Side-chain changes in a minibinder against a Bacillales ferritin-like domain-containing protein

The binder covered a mostly helical surface of its target, a ferritin-like domain-containing protein from Bacillales. On this surface, arginine, lysine and glutamine side chains lay among acidic residues and a few exposed hydrophobic ones.

Target sequence: MDYGQYASTMPADMGMYGQDAMLRAIQESIADEQEDARFYDALAALAPTSLERQIIAKIRDDERKHAIMFRQMYVKSTGYQPPASNQVTENRPRSYLEGVEKAILGELMAFEKYRDLYLRISPMYKNLLFEIMTDEIKHAGYFNWIFTRNKR

Starting binder, 85 residues: QIFADYFLKEIKESKDLKSKVPIVKEWIDISEDEAKKIASAFDKAIKAVKSGKDSEEELLSILSVVSSIIGFNEDELYAIIDDLR

This is the structural model for those sequences.
Amino acid sequence: MDYGQYASTMPADMGMYGQDAMLRAIQESIADEQEDARFYDALAALAPTSLERQIIAKIRDDERKHAIMFRQMYVKSTGYQPPASNQVTENRPRSYLEGVEKAILGELMAFEKYRDLYLRISPMYKNLLFEIMTDEIKHAGYFNWIFTRNKR
Amino acid sequence: QIFADYFLKEIKESKDLKSKVPIVKEWIDISEDEAKKIASAFDKAIKAVKSGKDSEEELLSILSVVSSIIGFNEDELYAIIDDLR
């Protein structure tokens, strides 16, 4: 039984997960977006051209915006800020091209994760999730182009 | 707009520049220096609205630093301006 007013509508409509599962997924997504923004900040510093640096910095800025959007969902659902995440990992690229390749794969995996969340999330958040998950595909496209132009 | 309603409410309800900085840092994982820039931009924009001395063009100019740090696009900045007025 869910004790939150929001949880009782979500589990019945969406099946397996209760309100708590949705909130955990949102909270994890905040942390994931923040980690990605930090990774892309470091990656931009390794870029060999001004153009690539600017593109990667814009992607970093998008990830910062996504974290705000997920945080908005959490506060709207609960009235409270989520607890701070303890799972901060130091995740820096080892080299530029290795980092770009990791970014391509990471963005595609994030798209699948957020599509899955989109299918289970409250209808009031679907427009926000649609923007977030389609941004991940846009980012994968940019990183793939960057990777291609840097192959010898 | 919808993604920022609670953030903007907290910013608007804060008393001064000093109190805006921790609100920004709570919502956005950025450096202290970046948070101060965002807080300063919002404080300046709010003061300009209260004084009646700013056009939409001037408010957009004040808030442009927000898009250089967080990736708000121009339409989102216009929505923020509408919310502040």

All structures and binding outcomes described here were predicted by computation rather than measured. Each mutant was made from, and compared with, the parent sequence, meaning the best design at that point.

With I69R, the complex was predicted to form far less readily. Ile69, in binder helix 4, had made a backbone hydrogen bond with target Arg64, and the mutant could not be placed reliably. A new positive charge beside that arginine may have been repelled.

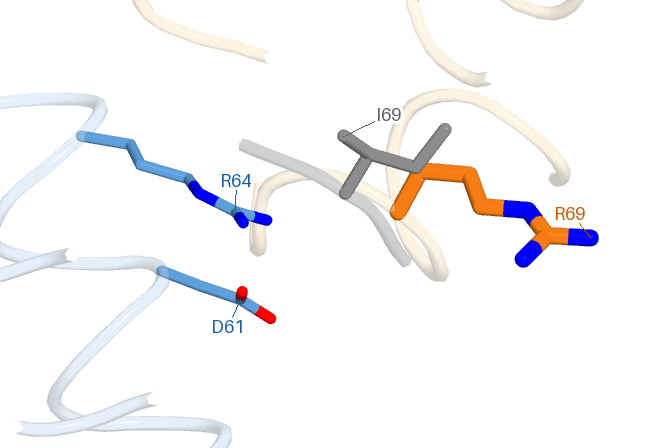
I69R overlaid on the parent pose, with the old side chain gray, the new one orange, and target Asp61 and Arg64 blue. Each close-up shows one of several predicted models, with close polar atoms joined by dashes; some don't hold up in repeat predictions, and the text doesn't count them.

Between W27T and the parent sequence, predicted binding strongly favored the parent. Trp27, in binder helix 2, had rested against target Arg71, Gln72 and Val75. The mutant's position was uncertain, perhaps because threonine was too small to cover this patch.

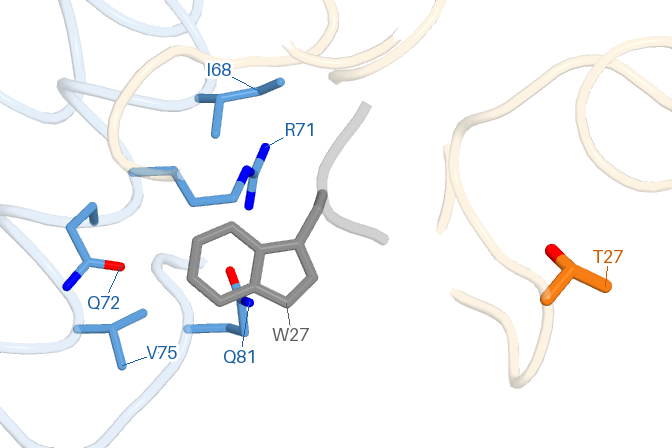
W27T overlaid on the parent pose near target Arg71, Gln72 and Val75.

The computed outcome of F7Y was strongly negative for binding. Phe7, in binder helix 1, had only grazed target Gln72, yet adding a hydroxyl left no dependable binding mode. That faint contact did not explain the loss.

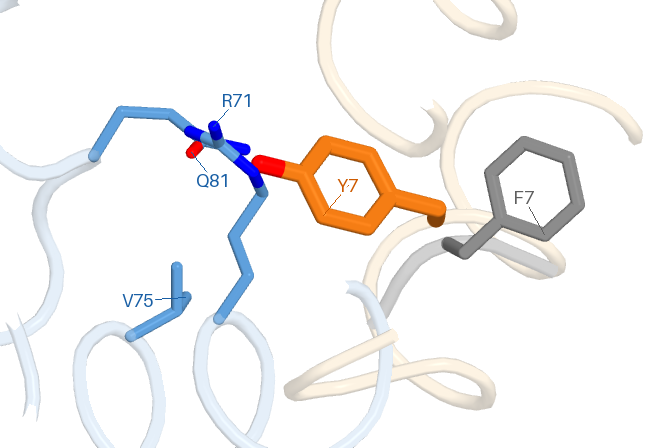
F7Y overlaid on the parent pose near target Arg71, Val75 and Gln81.

In the prediction, I70W appeared to compromise binding severely. The binder's loop residue Ile70 had nestled against target Arg64, Lys65 and Ile68. No clear docking emerged with tryptophan, whose broad ring may not have fitted there.

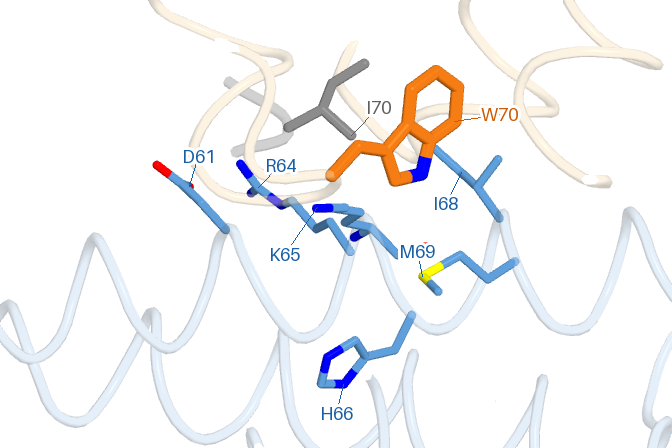
I70W overlaid on the parent pose near target Arg64, Lys65 and Ile68.

The binder with G71I was expected to bind far less avidly than the parent sequence. Its loop residue Gly71 had lightly brushed target Asp61, Asp62 and Lys65. Isoleucine packed against target Lys58 and Asp61, while binder Ile70 lost its packing with target Arg64. A branched side chain may have distorted a loop that relied on glycine's flexibility.

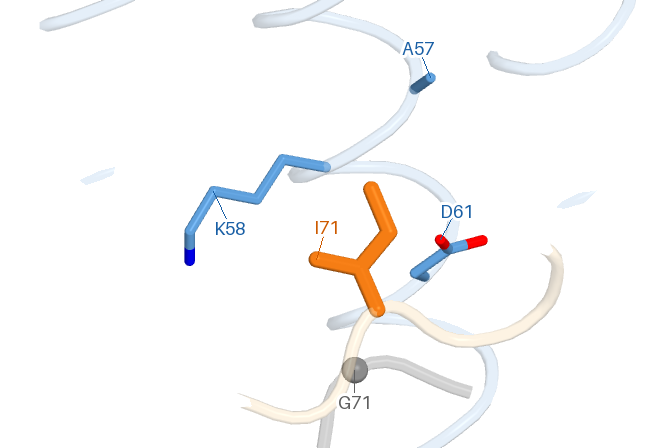
G71I with target Ala57, Lys58 and Asp61.

With W27Q, the modelled complex formed far less readily. The binder tryptophan's contacts with target Arg71, Gln72 and Val75 gave way to an uncertain placement. Although longer than threonine, glutamine likewise lacked the flat, largely nonpolar face that probably suited this patch.

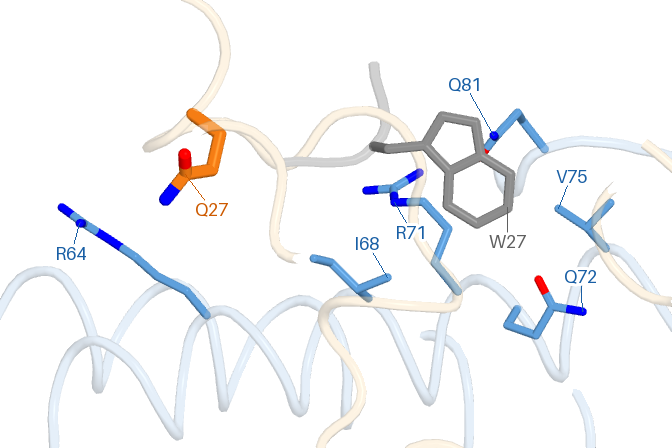
W27Q overlaid on the parent pose near target Arg71, Gln72 and Val75.

Against the parent sequence, I28V held the advantage in predicted binding and was carried forward. Valine in this binder loop lay against target Ile68, as isoleucine had, while binder Ile70 stopped packing against target Arg64. The smaller side chain may have eased the fit while preserving a hydrophobic contact, although the contacts alone did not explain the gain.

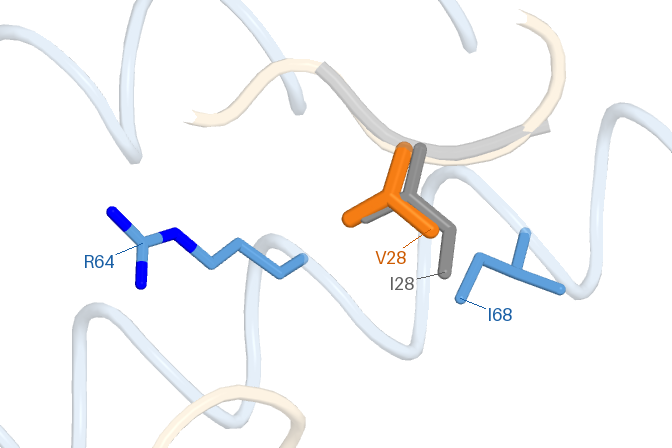
I28V with target Arg64 and Ile68.

For W27L, the computed effect on binding was strongly negative. In the new parent sequence, Trp27 reached target Gln81 as well as Arg71, Gln72 and Val75, whereas the mutant had no reliable pose. Together with threonine and glutamine, leucine suggested that ring size and shape mattered beyond hydrophobicity alone.

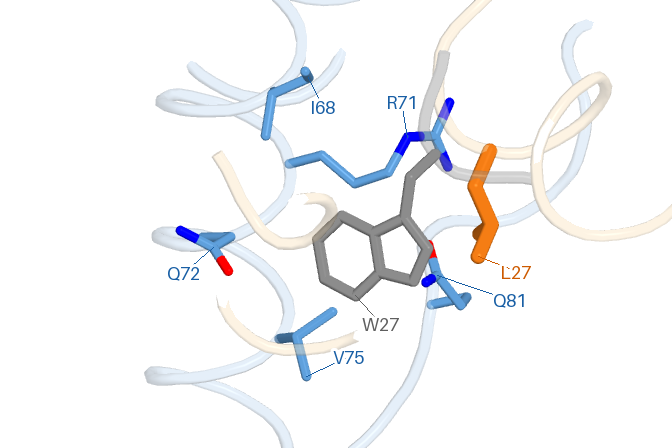
W27L overlaid on the parent pose near target Arg71, Gln72, Val75 and Gln81.

E10H appeared to weaken predicted binding greatly. Glu10, in binder helix 1, had made only marginal contact with target Gln81, and the mutant could not be docked with confidence. The contacts offered no clear reason.

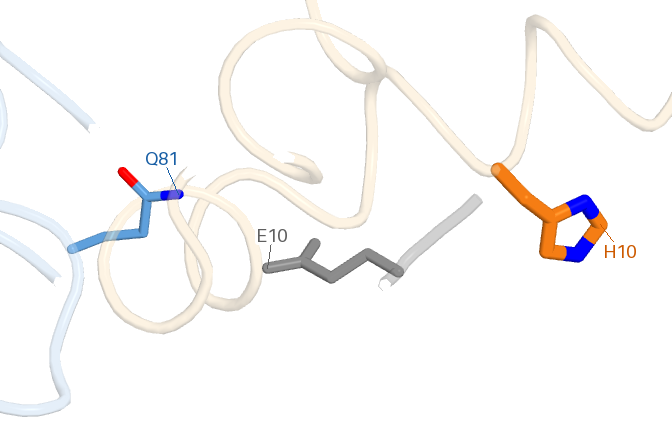
E10H overlaid on the parent pose near target Gln81.

The E26F mutant was expected to bind much less avidly than the parent sequence. Glu26, in binder helix 2, had leaned on Gln81 in a target loop. Phenylalanine left the complex poorly defined, possibly because a rigid, nonpolar ring suited this polar neighbor badly.

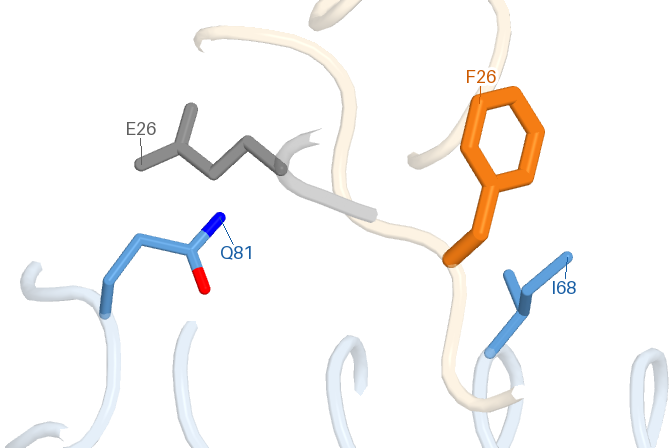
E26F overlaid on the parent pose near target Ile68 and Gln81.

With E26Q, the complex was predicted to form more readily, and the change joined I28V in the parent sequence. Binder Gln26 still packed against target Gln81 and recovered a backbone hydrogen bond with target Arg71 seen in the starting design. Target Gln72 gained hydrogen bonds with binder Asp5 and Tyr6 but lost packing with binder Ile2, and binder Gly71 lost a backbone hydrogen bond with target Lys65. Removing the charge while keeping a polar side chain of similar size may have let the binder settle better.

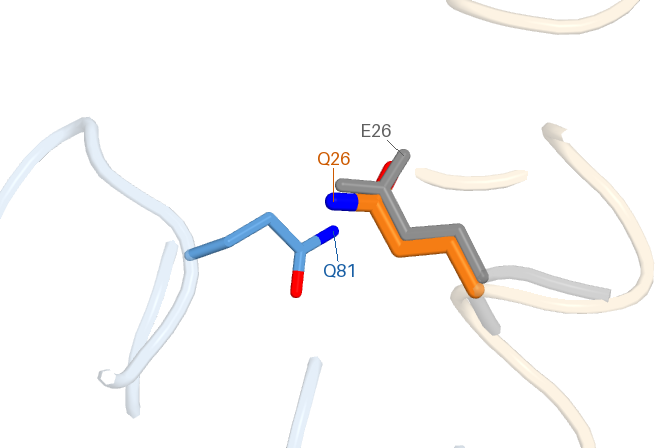
E26Q with target Gln81.

When G71I was set against this updated parent sequence, predicted binding again heavily favored the parent. Binder Gly71 had still skimmed target Asp61, Asp62 and Lys65, and this time isoleucine gave no trustworthy placement. The repeat supported the idea that the loop needed a small or flexible residue.

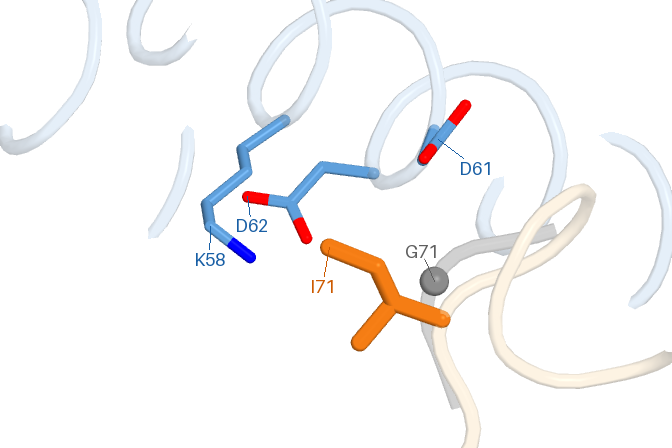
G71I with target Lys58, Asp61 and Asp62.

The computed result of I70K was sharply negative for binding. Binder Ile70 had packed against target Lys65 and Ile68 and shared a backbone-to-backbone hydrogen bond with that lysine. The mutant found no settled position, plausibly because it put a positive charge at a nonpolar contact flanked by basic residues.

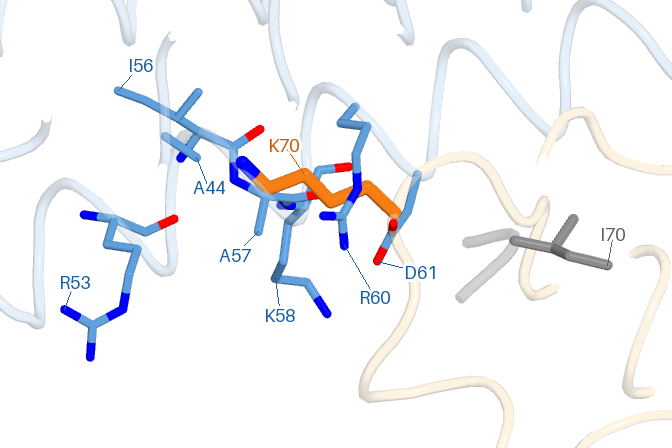
I70K overlaid on the parent pose, with target Lys58, Arg60 and Asp61.

I70E appeared to compromise modelled binding severely. No dependable interface replaced the contacts of binder Ile70 with target Lys65 and Ile68, even though glutamate could in principle pair with lysine. The losses with both charges and with tryptophan pointed to a need for moderate nonpolar bulk.

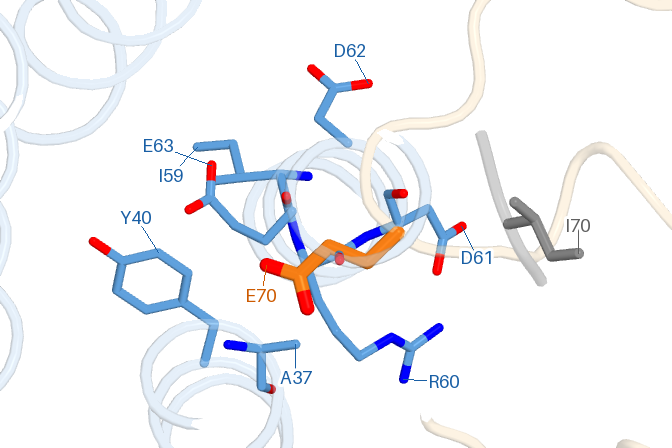
I70E overlaid on the parent pose, with target Arg60, Asp61 and Asp62.

The binder with Y6V was expected to bind more avidly than the parent sequence, and the change was kept. Tyr6, in binder helix 1, had lain across target Gln72, Val75 and Lys76. Valine gave up Val75 but retained the other packing and the backbone hydrogen bond with Gln72. Target Lys76 gained packing with binder Ile2 and a salt bridge with binder Asp5, while binder Trp27 lost its packing with target Gln81. Removing the ring may have let the binder's N-terminal end approach more closely.

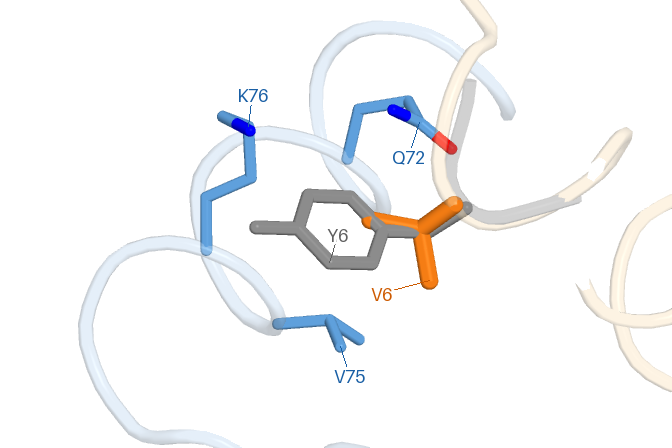
Y6V with target Gln72, Val75 and Lys76.

With E34Q, the complex was predicted to form far less readily. Glu34, in binder helix 3, had formed a salt bridge with target Arg64, and the neutral mutant could not be positioned reliably. The same substitution had helped at binder position 26, but here it removed a charge pair, which probably accounted for the difference.

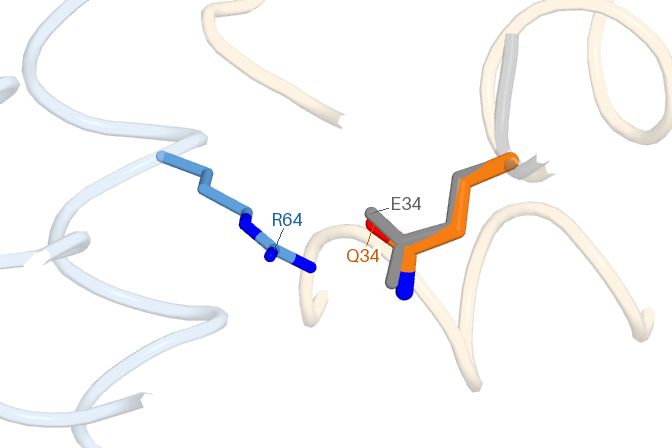
E34Q overlaid on the parent pose near target Arg64.

Compared with I30P, the parent sequence had a large advantage in predicted binding. The binder's loop residue Ile30 had rested on target Arg64, and proline left the binding mode unresolved. Its ring may have constrained the loop or covered less of the arginine's hydrocarbon stem.

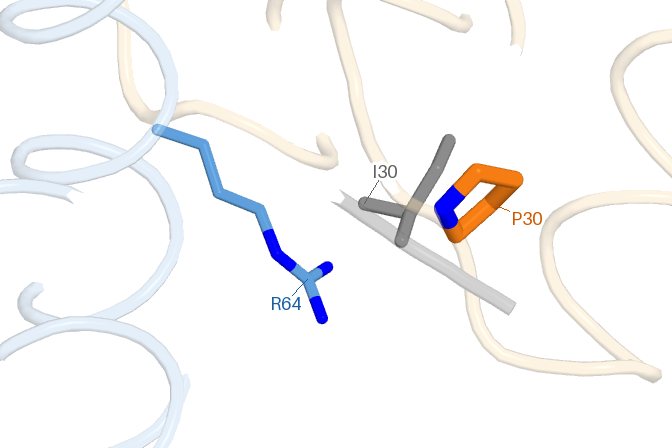
I30P overlaid on the parent pose near target Arg64.

The computed outcome of S68Q was about flat for binding, and the change was not kept. Ser68, in binder helix 4, had scarcely reached target Arg60 and Asp61, and glutamine only brushed Asp61. Both side chains probably sat at the rim and contributed little.

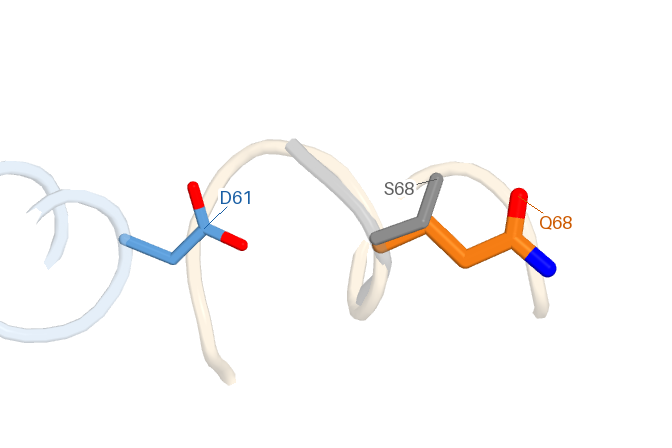
S68Q with target Asp61.

The best design overall was I28V+E26Q+Y6V. It was predicted to bind far better than the starting binder, and its interface was modelled with confidence.

Final binder: QIFADVFLKEIKESKDLKSKVPIVKQWVDISEDEAKKIASAFDKAIKAVKSGKDSEEELLSILSVVSSIIGFNEDELYAIIDDLR

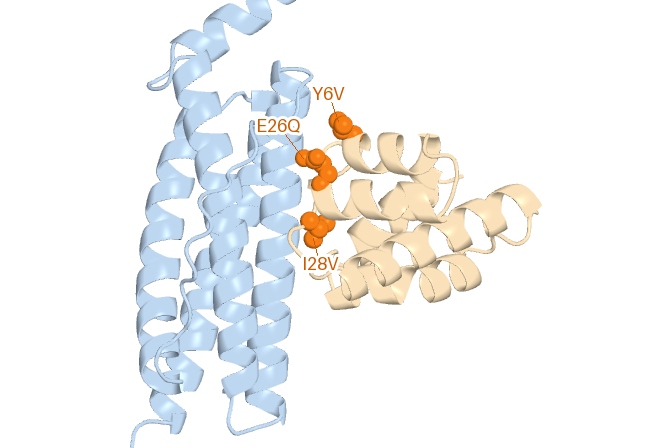
The final complex, with the target pale blue, the binder pale orange and the side chains changed by I28V+E26Q+Y6V as orange spheres.

For this target, the predictions favored a binder with a broad aromatic Trp27 against target Arg71, Gln72 and Val75, and a medium-sized aliphatic Ile70 against target Lys65 and Ile68, followed by Gly71. Around target Arg64, they favored the binder's acidic Glu34 together with its nonpolar Ile30 and Ile69. Compact valines were preferred at binder position 6, beside target Gln72 and Lys76, and at position 28, beside target Ile68. Neutral, polar glutamine was preferred at binder position 26, beside target Gln81. The final model also held salt bridges from binder Asp5, Asp29 and Glu76 to target Lys76, Arg38 and Lys65, respectively, although no mutant tested them directly.

Within the binder, the predictions argued against shrinking Trp27, neutralizing Glu34, or placing a charge or a large ring at position 70. They also disfavored phenylalanine at 26, proline at 30, arginine at 69 and isoleucine at 71. Light contact did not mark a position as free to vary, since the changes tried at binder Phe7, Glu10 and Gly71 all sharply reduced predicted binding.